The target is a bacterial transcriptional regulator.

Target sequence: MRRDVFQAIADPIRREIIQVLAEAPLTVNAVAERFEISRPAVSKHLKILEECGIVIIHQQGRERFCQIQPSSLIPAFMWIDQYRKLWEARLDSFEEYLNELQQSKEPTEDNQVNTNQLKTNKKEDE

Starting minibinder: MSAEEIIKEFEEVAEQFEKKGDAENADHVKIAILLMKVFMGPDSGFSKKEKKQFMKTGMKILKKFKKLLQ

Predicted starting complex, target first:
Amino acid sequence: MRRDVFQAIADPIRREIIQVLAEAPLTVNAVAERFEISRPAVSKHLKILEECGIVIIHQQGRERFCQIQPSSLIPAFMWIDQYRKLWEARLDSFEEYLNELQQSKEPTEDNQVNTNQLKTNKKEDE
Amino acid sequence: MSAEEIIKEFEEVAEQFEKKGDAENADHVKIAILLMKVFMGPDSGFSKKEKKQFMKTGMKILKKFKKLLQ
């Protein structure tokens, strides 16, 4: 399964890394120098982006170059557009449902229905 | 409307969500800004036709966030 691109870009630092790489490919060291965080922290961010396919890292001699792969971000864009369906749905209390849907993440795991609003189906029970 | 103009409007909308203390919607708008910049940027690898689709979708998203601000 593809890693969740939307979750990967929810982090502001990872968004800044993407923006920098969209201007030009950079070495891993050059990326690390642009941010005031530790080199291991930058490497962790880059690994997450690579696992999603957003960044491709190529070994070139002794250096590793990071290059953005813009096509990997298309699903996140389409997901944001999917909020349009919720806005135009026939639900009358739109704001309450929107707040609950901002997770975007729906892995195959079950909803651990802890008193989630799905349980408001109790009204079917009379 | 040009890509730069749409992005500028998104930035204004993100600012307004921040001023209202709506951090979640501000972040969602900032993500939209990032995606527009990536897709419309130089050498993104997308065709003119694909960029036109991204612009159209971006404008729909912008309109919805503007309504949510009201």
């Amino acid at each position: 399964m593809r890693r969740d691109v939307f979750q990967a870009i929810a982090d502001p630092i990872r968004r800044e890394i993407i923006q920098v790489l969209a201007e030009a490919p950079l070495t891993v060291n050059a990326v690390a120098e642009r941010f005031e965080i530790s080199r291991p922290a930058v490497s962790k961010h880059l690994k997450i982006l690579e696992e999603c396919g957003i960044v491709i890292i190529h070994q070139q001699g002794r250096e590793r170059f990071c290059q953005i792969q813009p096509s990997s971000l298309i699903p996140a864009f389409m997901w944001i557009d999917q909020y349009r369906k919720l806005w135009e749905a026939r639900l009358d209390s739109f704001e309450e449902y929107l707040n609950e849907l901002q997770q975007s993440k729906e892995p195959t795991e079950d909803n651990q229905v802890n008193t989630n609003q799905l349980k408001t189906n109790k009204k079917e029970d009379e | 409307m040009s890509a730069e103009e749409i992005i500028k409007e998104f930035e204004e909308v993100a600012e307004q969500f921040e001023k209202k203390g709506d951090a979640e919607n501000a972040d969602h708008v900032k993500i939209a800004i990032l995606l527009m910049k990536v897709f419309m940027g130089p050498d993104s690898g997308f065709s003119k036709k694909e960029k036109k689709q991204f612009m159209k979708t971006g404008m729909k998203i912008l309109k919805k966030f503007k309504k949510l601000l009201q």

All structures and binding effects described here are computed predictions, not laboratory measurements.

The first variant combines M36L, F46W and F54K, and is predicted to impair binding. In the parent sequence, binder Met36 (helix 2) and Phe54 (helix 3) both rest on target Phe77, while the loop's Phe46 covers target Pro70, Ser71 and Ile74. The variant cannot be placed reliably on the target. A charged lysine probably suits this greasy patch poorly, but any of the swaps could contribute.

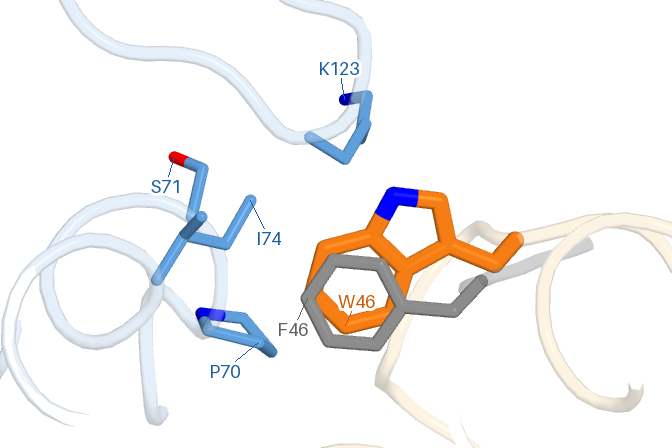
F46W near target Pro70, Ser71 and Ile74, with the old side chain gray, the new one orange and target residues blue. Here and below, any dashes link polar atoms that lie close in one sampled model; the text follows the consensus of the predictions, so the two can differ.

With L34F alone, predicted binding is much weaker. Binder Leu34, on helix 2, lies against target Arg15, Ile18 and Gln19. No dependable complex emerges with phenylalanine, suggesting that this sequence does not readily accommodate the larger, rigid ring.

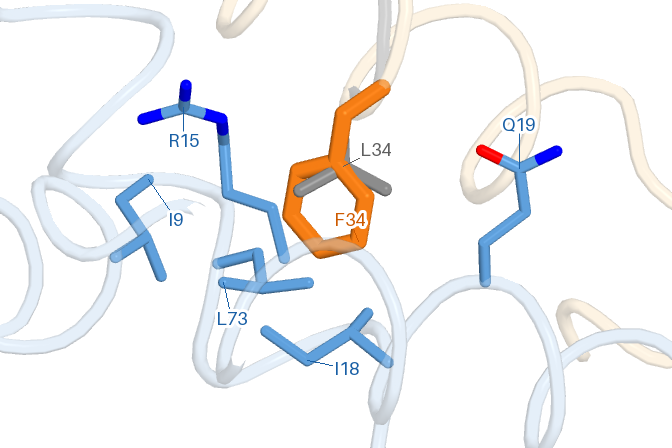
L34F overlaid on the parent's pose, beside target Arg15, Ile18 and Gln19.

The combination of F39V, K60I and L68A is strongly disfavored by the calculation. Phe39 of binder helix 2 spans target Leu73, Ile74 and Phe77, whereas on helix 3 Lys60 only grazes target Asp81 and Leu68 has no lasting contact. The binding mode becomes uncertain, perhaps because valine is too short to cover the patch.

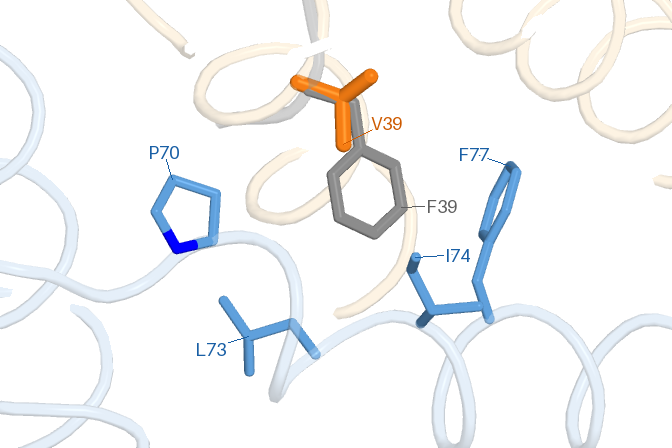
F39V overlaid on the parent's pose, facing target Leu73, Ile74 and Phe77.

M36F is predicted to diminish binding. The binder's flexible methionine can mold itself around target Phe77, which a stiff ring may fail to do, though the new geometry is too uncertain to confirm this.

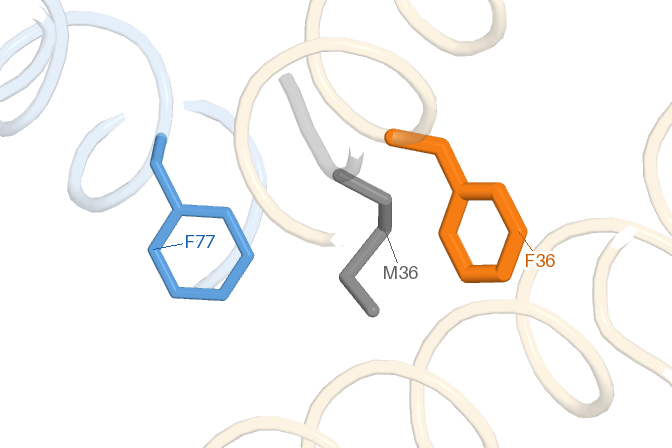
M36F beside target Phe77.

A variant carrying F10L, D27E and F54L far outperforms the parent sequence in silico. On binder helix 2, Glu27 keeps aspartate's salt bridge to target Arg15, with a longer reach. Binder Leu54 retains target Phe77 but gives up Ile74, and position 10 on helix 1 has no steady target contact before or after. Elsewhere, binder Phe39 and Ser44 gain target Pro70, and binder Thr57 gains target Met78. The surfaces may settle together better, although no single swap can be credited. All three are carried forward.

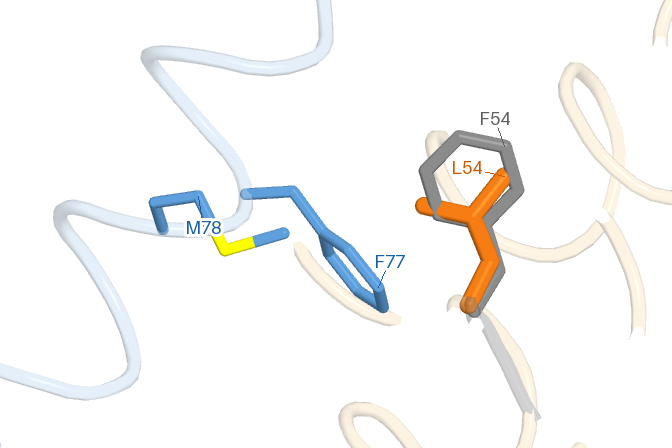
F54L near target Phe77 and Met78, with the earlier binder overlaid on the variant's pose.

When M36F is made in this new background, predicted binding is much weaker. Methionine's contact with target Phe77 again gives way to an ill-defined complex, reinforcing the inference that a ring fits poorly here.

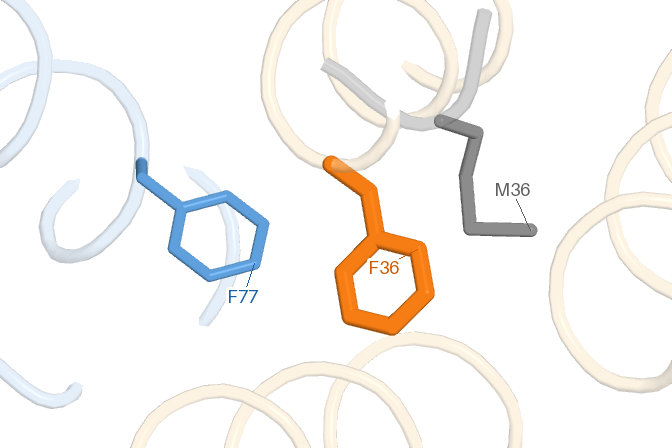
M36F and the neighboring target Phe77.

Together, V38E, S44E and I61E are predicted to impair binding severely. Binder Val38 (helix 2) and Ser44 (loop) both touch target Pro70, and binder Ile61 (helix 3) sits on target Phe77, Ile80 and Asp81. No credible arrangement is found for the variant. Its carboxylates would presumably have to shed water against nonpolar surfaces, and one could be repelled by Asp81.

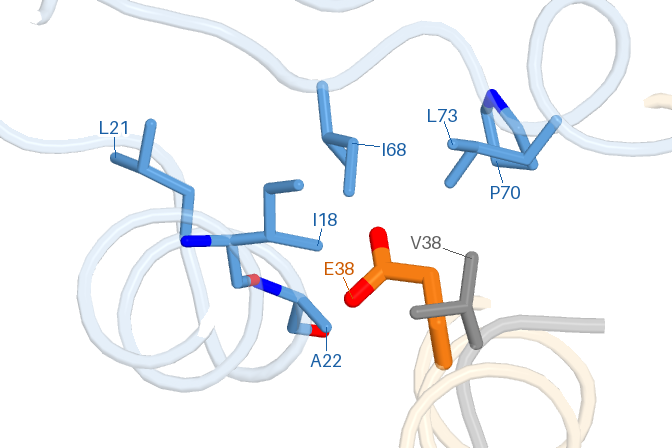
V38E overlaid on the parent's pose, among target Ile18, Pro70 and Leu73.

The calculation strongly disfavors L34F with T57D and K60R. Locally there are gains: binder Phe34 adds target Ile9, and binder Arg60 meets target Tyr83 and forms a salt bridge with Asp81. Yet the binder shifts, and its His28, Ile31 and Val38 lose target Tyr83, Arg15 and Pro70, respectively. Asp57 on binder helix 3 inherits threonine's place against target Phe77 and Met78, probably a costly setting for a charge.

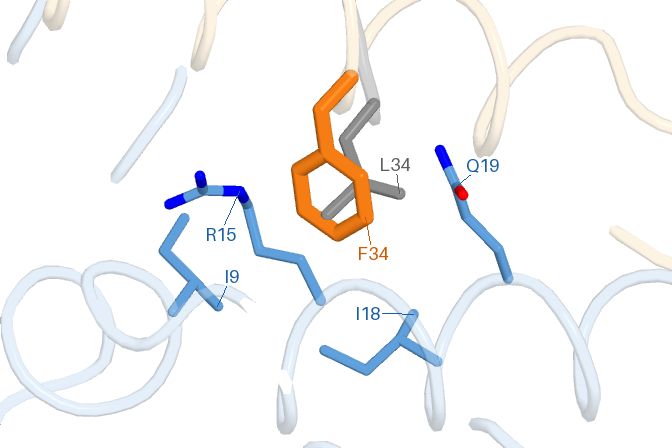
L34F with target Ile9, Arg15, Ile18 and Gln19.

H28L is predicted to boost binding. This helix 2 position leans on target Tyr83 before and after, and leucine plausibly offers the ring a more hydrophobic partner that is easier to bury. Binder Lys64 also gains a hydrogen bond to the backbone of target Asp81, while binder Ser44 releases target Pro70. The swap joins the parent sequence.

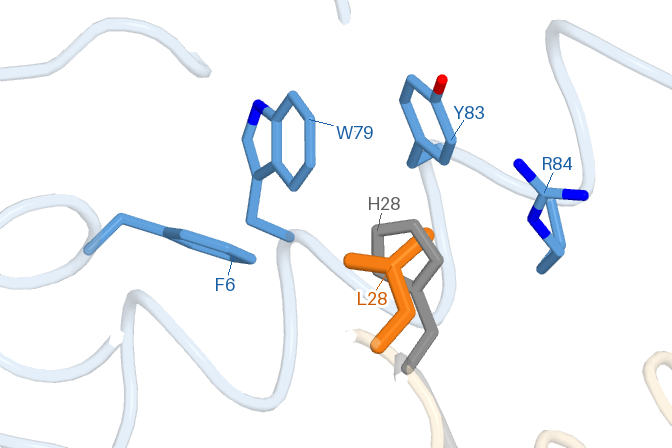
H28L among target Phe6, Trp79, Tyr83 and Arg84.

The I61A variant underperforms by a wide margin in silico. Alanine lacks the bulk with which the binder's isoleucine meets target Phe77, Ile80 and Asp81. The model no longer settles on a bound position, consistent with a gap opening at an important packing site.

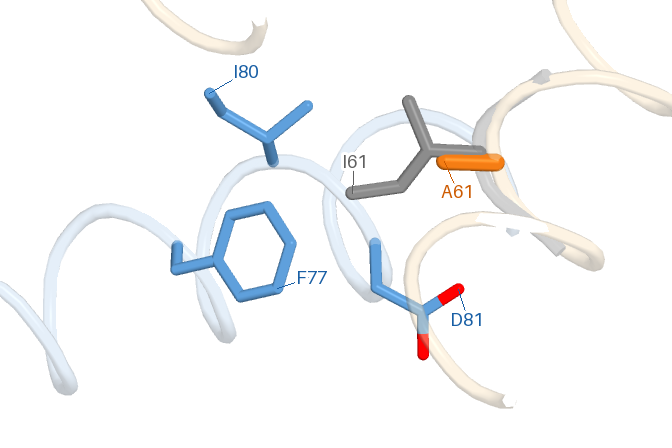
I61A overlaid on the parent's pose, opposite target Phe77, Ile80 and Asp81.

Swapping in K30L, A32G and L35T, all on helix 2, is predicted to diminish binding sharply. Binder Leu35 nestles against target Leu73, Ala76 and Phe77, while binder Ala32 makes only glancing contact and Lys30 none that persists. The variant's placement is unresolved. Threonine may underfill the hydrophobic site, and glycine may loosen the helix.

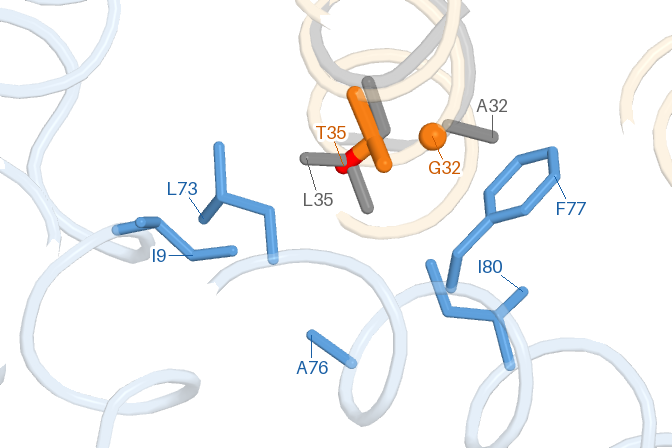
L35T and A32G overlaid on the parent's pose, near target Leu73, Ala76, Phe77 and Ile80.

Predicted binding is far weaker with L34I. Isoleucine keeps target Arg15 but loses Ile18 and Gln19; the binder moves, and its Ile31 parts from target Ile9. Since isoleucine matches leucine in size but branches nearer the backbone, shape is the likely cause.

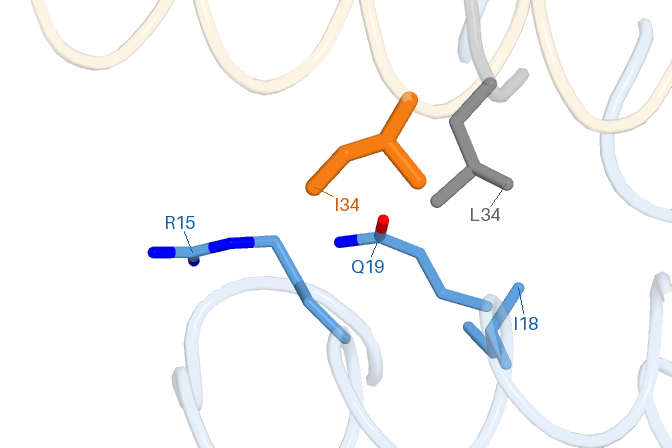
L34I beside target Arg15, Ile18 and Gln19.

The set of N25L, L34F and F39L is predicted to improve binding. Binder Phe34 keeps leucine's partners and adds target Ile9. Binder Leu39 touches target Pro70 and Phe77 but not Leu73 or Ile74, and position 25 on helix 2 loses a faint contact with target Arg84. Nearby, binder Leu35 gains target Ile9, binder Val38 trades target Pro70 for Ile18, and binder Ile31 loses target Ile80.

Both earlier variants containing L34F were disfavored, so context appears to matter. A smaller residue at 39 may let the helix adjust to the ring, but no variant isolates this effect. All three swaps enter the parent sequence.

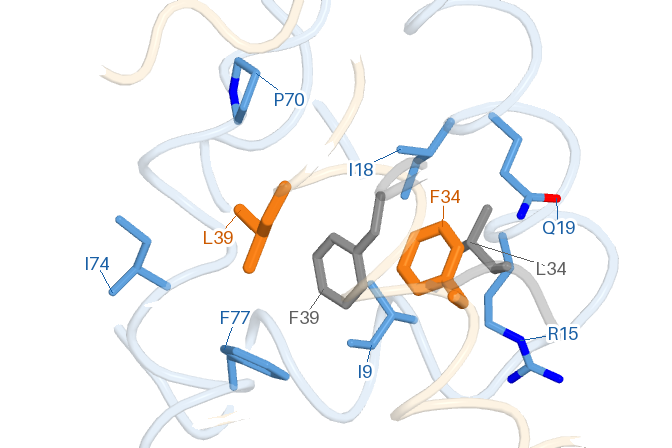
L34F and F39L with target Ile9, Arg15, Ile18, Pro70 and Phe77.

F34R is heavily disfavored by the calculation. The binder loses the ring that covers target Ile9, Arg15, Ile18 and Gln19, and no trustworthy complex remains. Arginine would bring positive charge next to Arg15 and two nonpolar side chains, a likely mismatch.

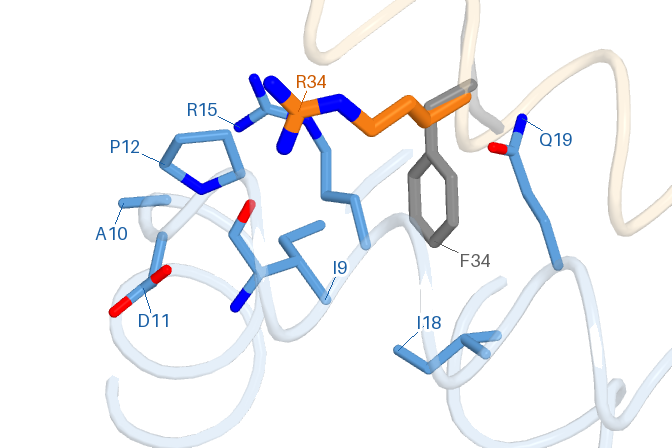
F34R overlaid on the parent's pose, near target Ile9, Arg15 and Ile18.

Q70N leaves predicted binding essentially unchanged. Neither amide at the binder's C-terminus engages the target steadily, and the parent sequence keeps its glutamine.

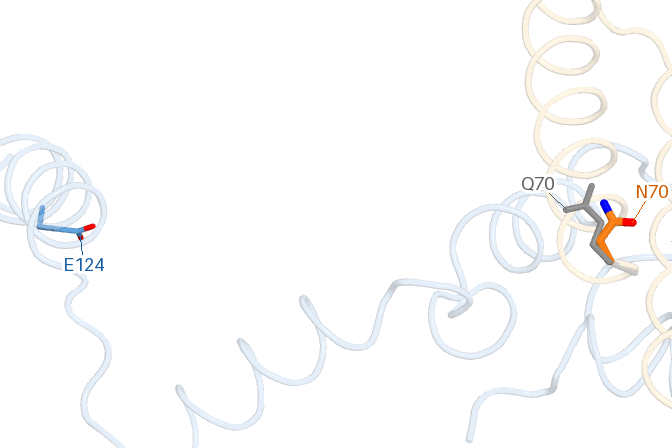
Q70N shown with target Glu124.

The variant with F34Y, K60R and F65M greatly underperforms in silico. In the parent sequence, Lys60 rests on target Asp81, and Phe65 of helix 3 on target Ile80 and Trp87. Losing that aromatic packing, or burying a hydroxyl at binder position 34, could be responsible, but without a reliable structure the contacts cannot say.

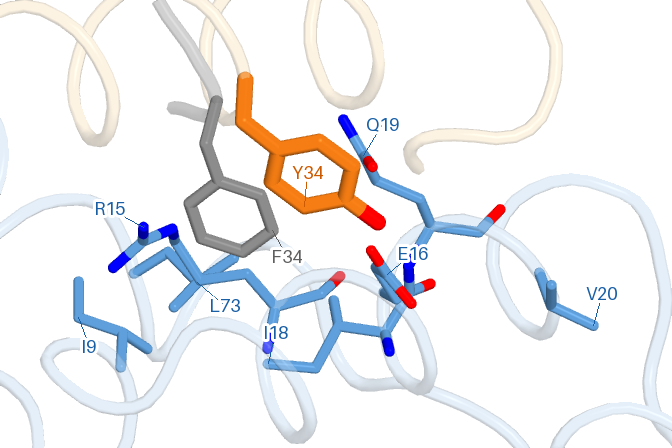
F34Y overlaid on the parent's pose, among target Ile9, Arg15, Ile18 and Gln19.

Combining L25F, F34N and L54I is predicted to impair binding greatly. Small, polar asparagine probably cannot replace the binder's ring against target Ile9 and Ile18, and isoleucine may meet target Phe77 less well than binder Leu54 does. Binder Leu25 has no regular contact to lose. The bound geometry is again indeterminate.

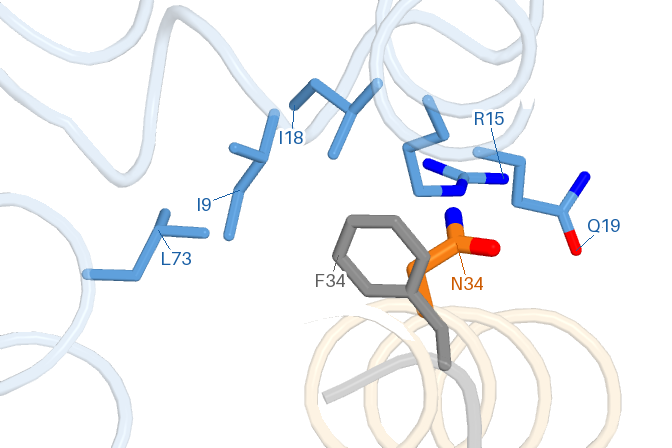
F34N with target Ile9, Arg15, Ile18 and Gln19.

The best design overall carries F10L, N25L, D27E, H28L, L34F, F39L and F54L. Its predicted binding is far stronger than that of the starting minibinder, and its interface is modelled with confidence.

Final sequence: MSAEEIIKELEEVAEQFEKKGDAELAELVKIAIFLMKVLMGPDSGFSKKEKKQLMKTGMKILKKFKKLLQ

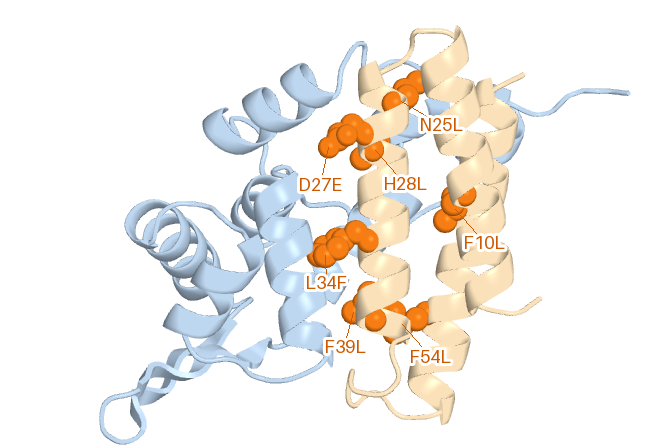
The whole final complex, with the target pale blue, the binder pale orange and side chains that differ from the start as orange spheres.

For this target, the predictions favor a closely fitted hydrophobic face edged with complementary charges. Binder Leu35, Met36, Leu39, Leu54, Thr57 and Ile61 surround target Phe77, with single swaps supporting a flexible chain at 36 and aliphatic bulk at 61. Binder Val38 and Phe46 extend the cover over target Leu73, Pro70 and Ile74. Near target Ile9 and Arg15, binder Ile31 works alongside position 34, which suits leucine or, with compatible accompanying swaps, phenylalanine.

Leucine is preferred over histidine at binder position 28, which meets target Phe6, Leu86 and Phe94 in the final model, while binder Phe65 and Leu68 lie against target Trp87. At the edges, an acid at binder position 27 pairs with target Arg15, and a lysine at 64 with target Asp81.

The predictions argue against isoleucine or arginine at binder position 34, phenylalanine at 36 and alanine at 61. With less certainty, because those swaps came in groups, they also disfavor adding charged or small polar residues elsewhere on the hydrophobic face.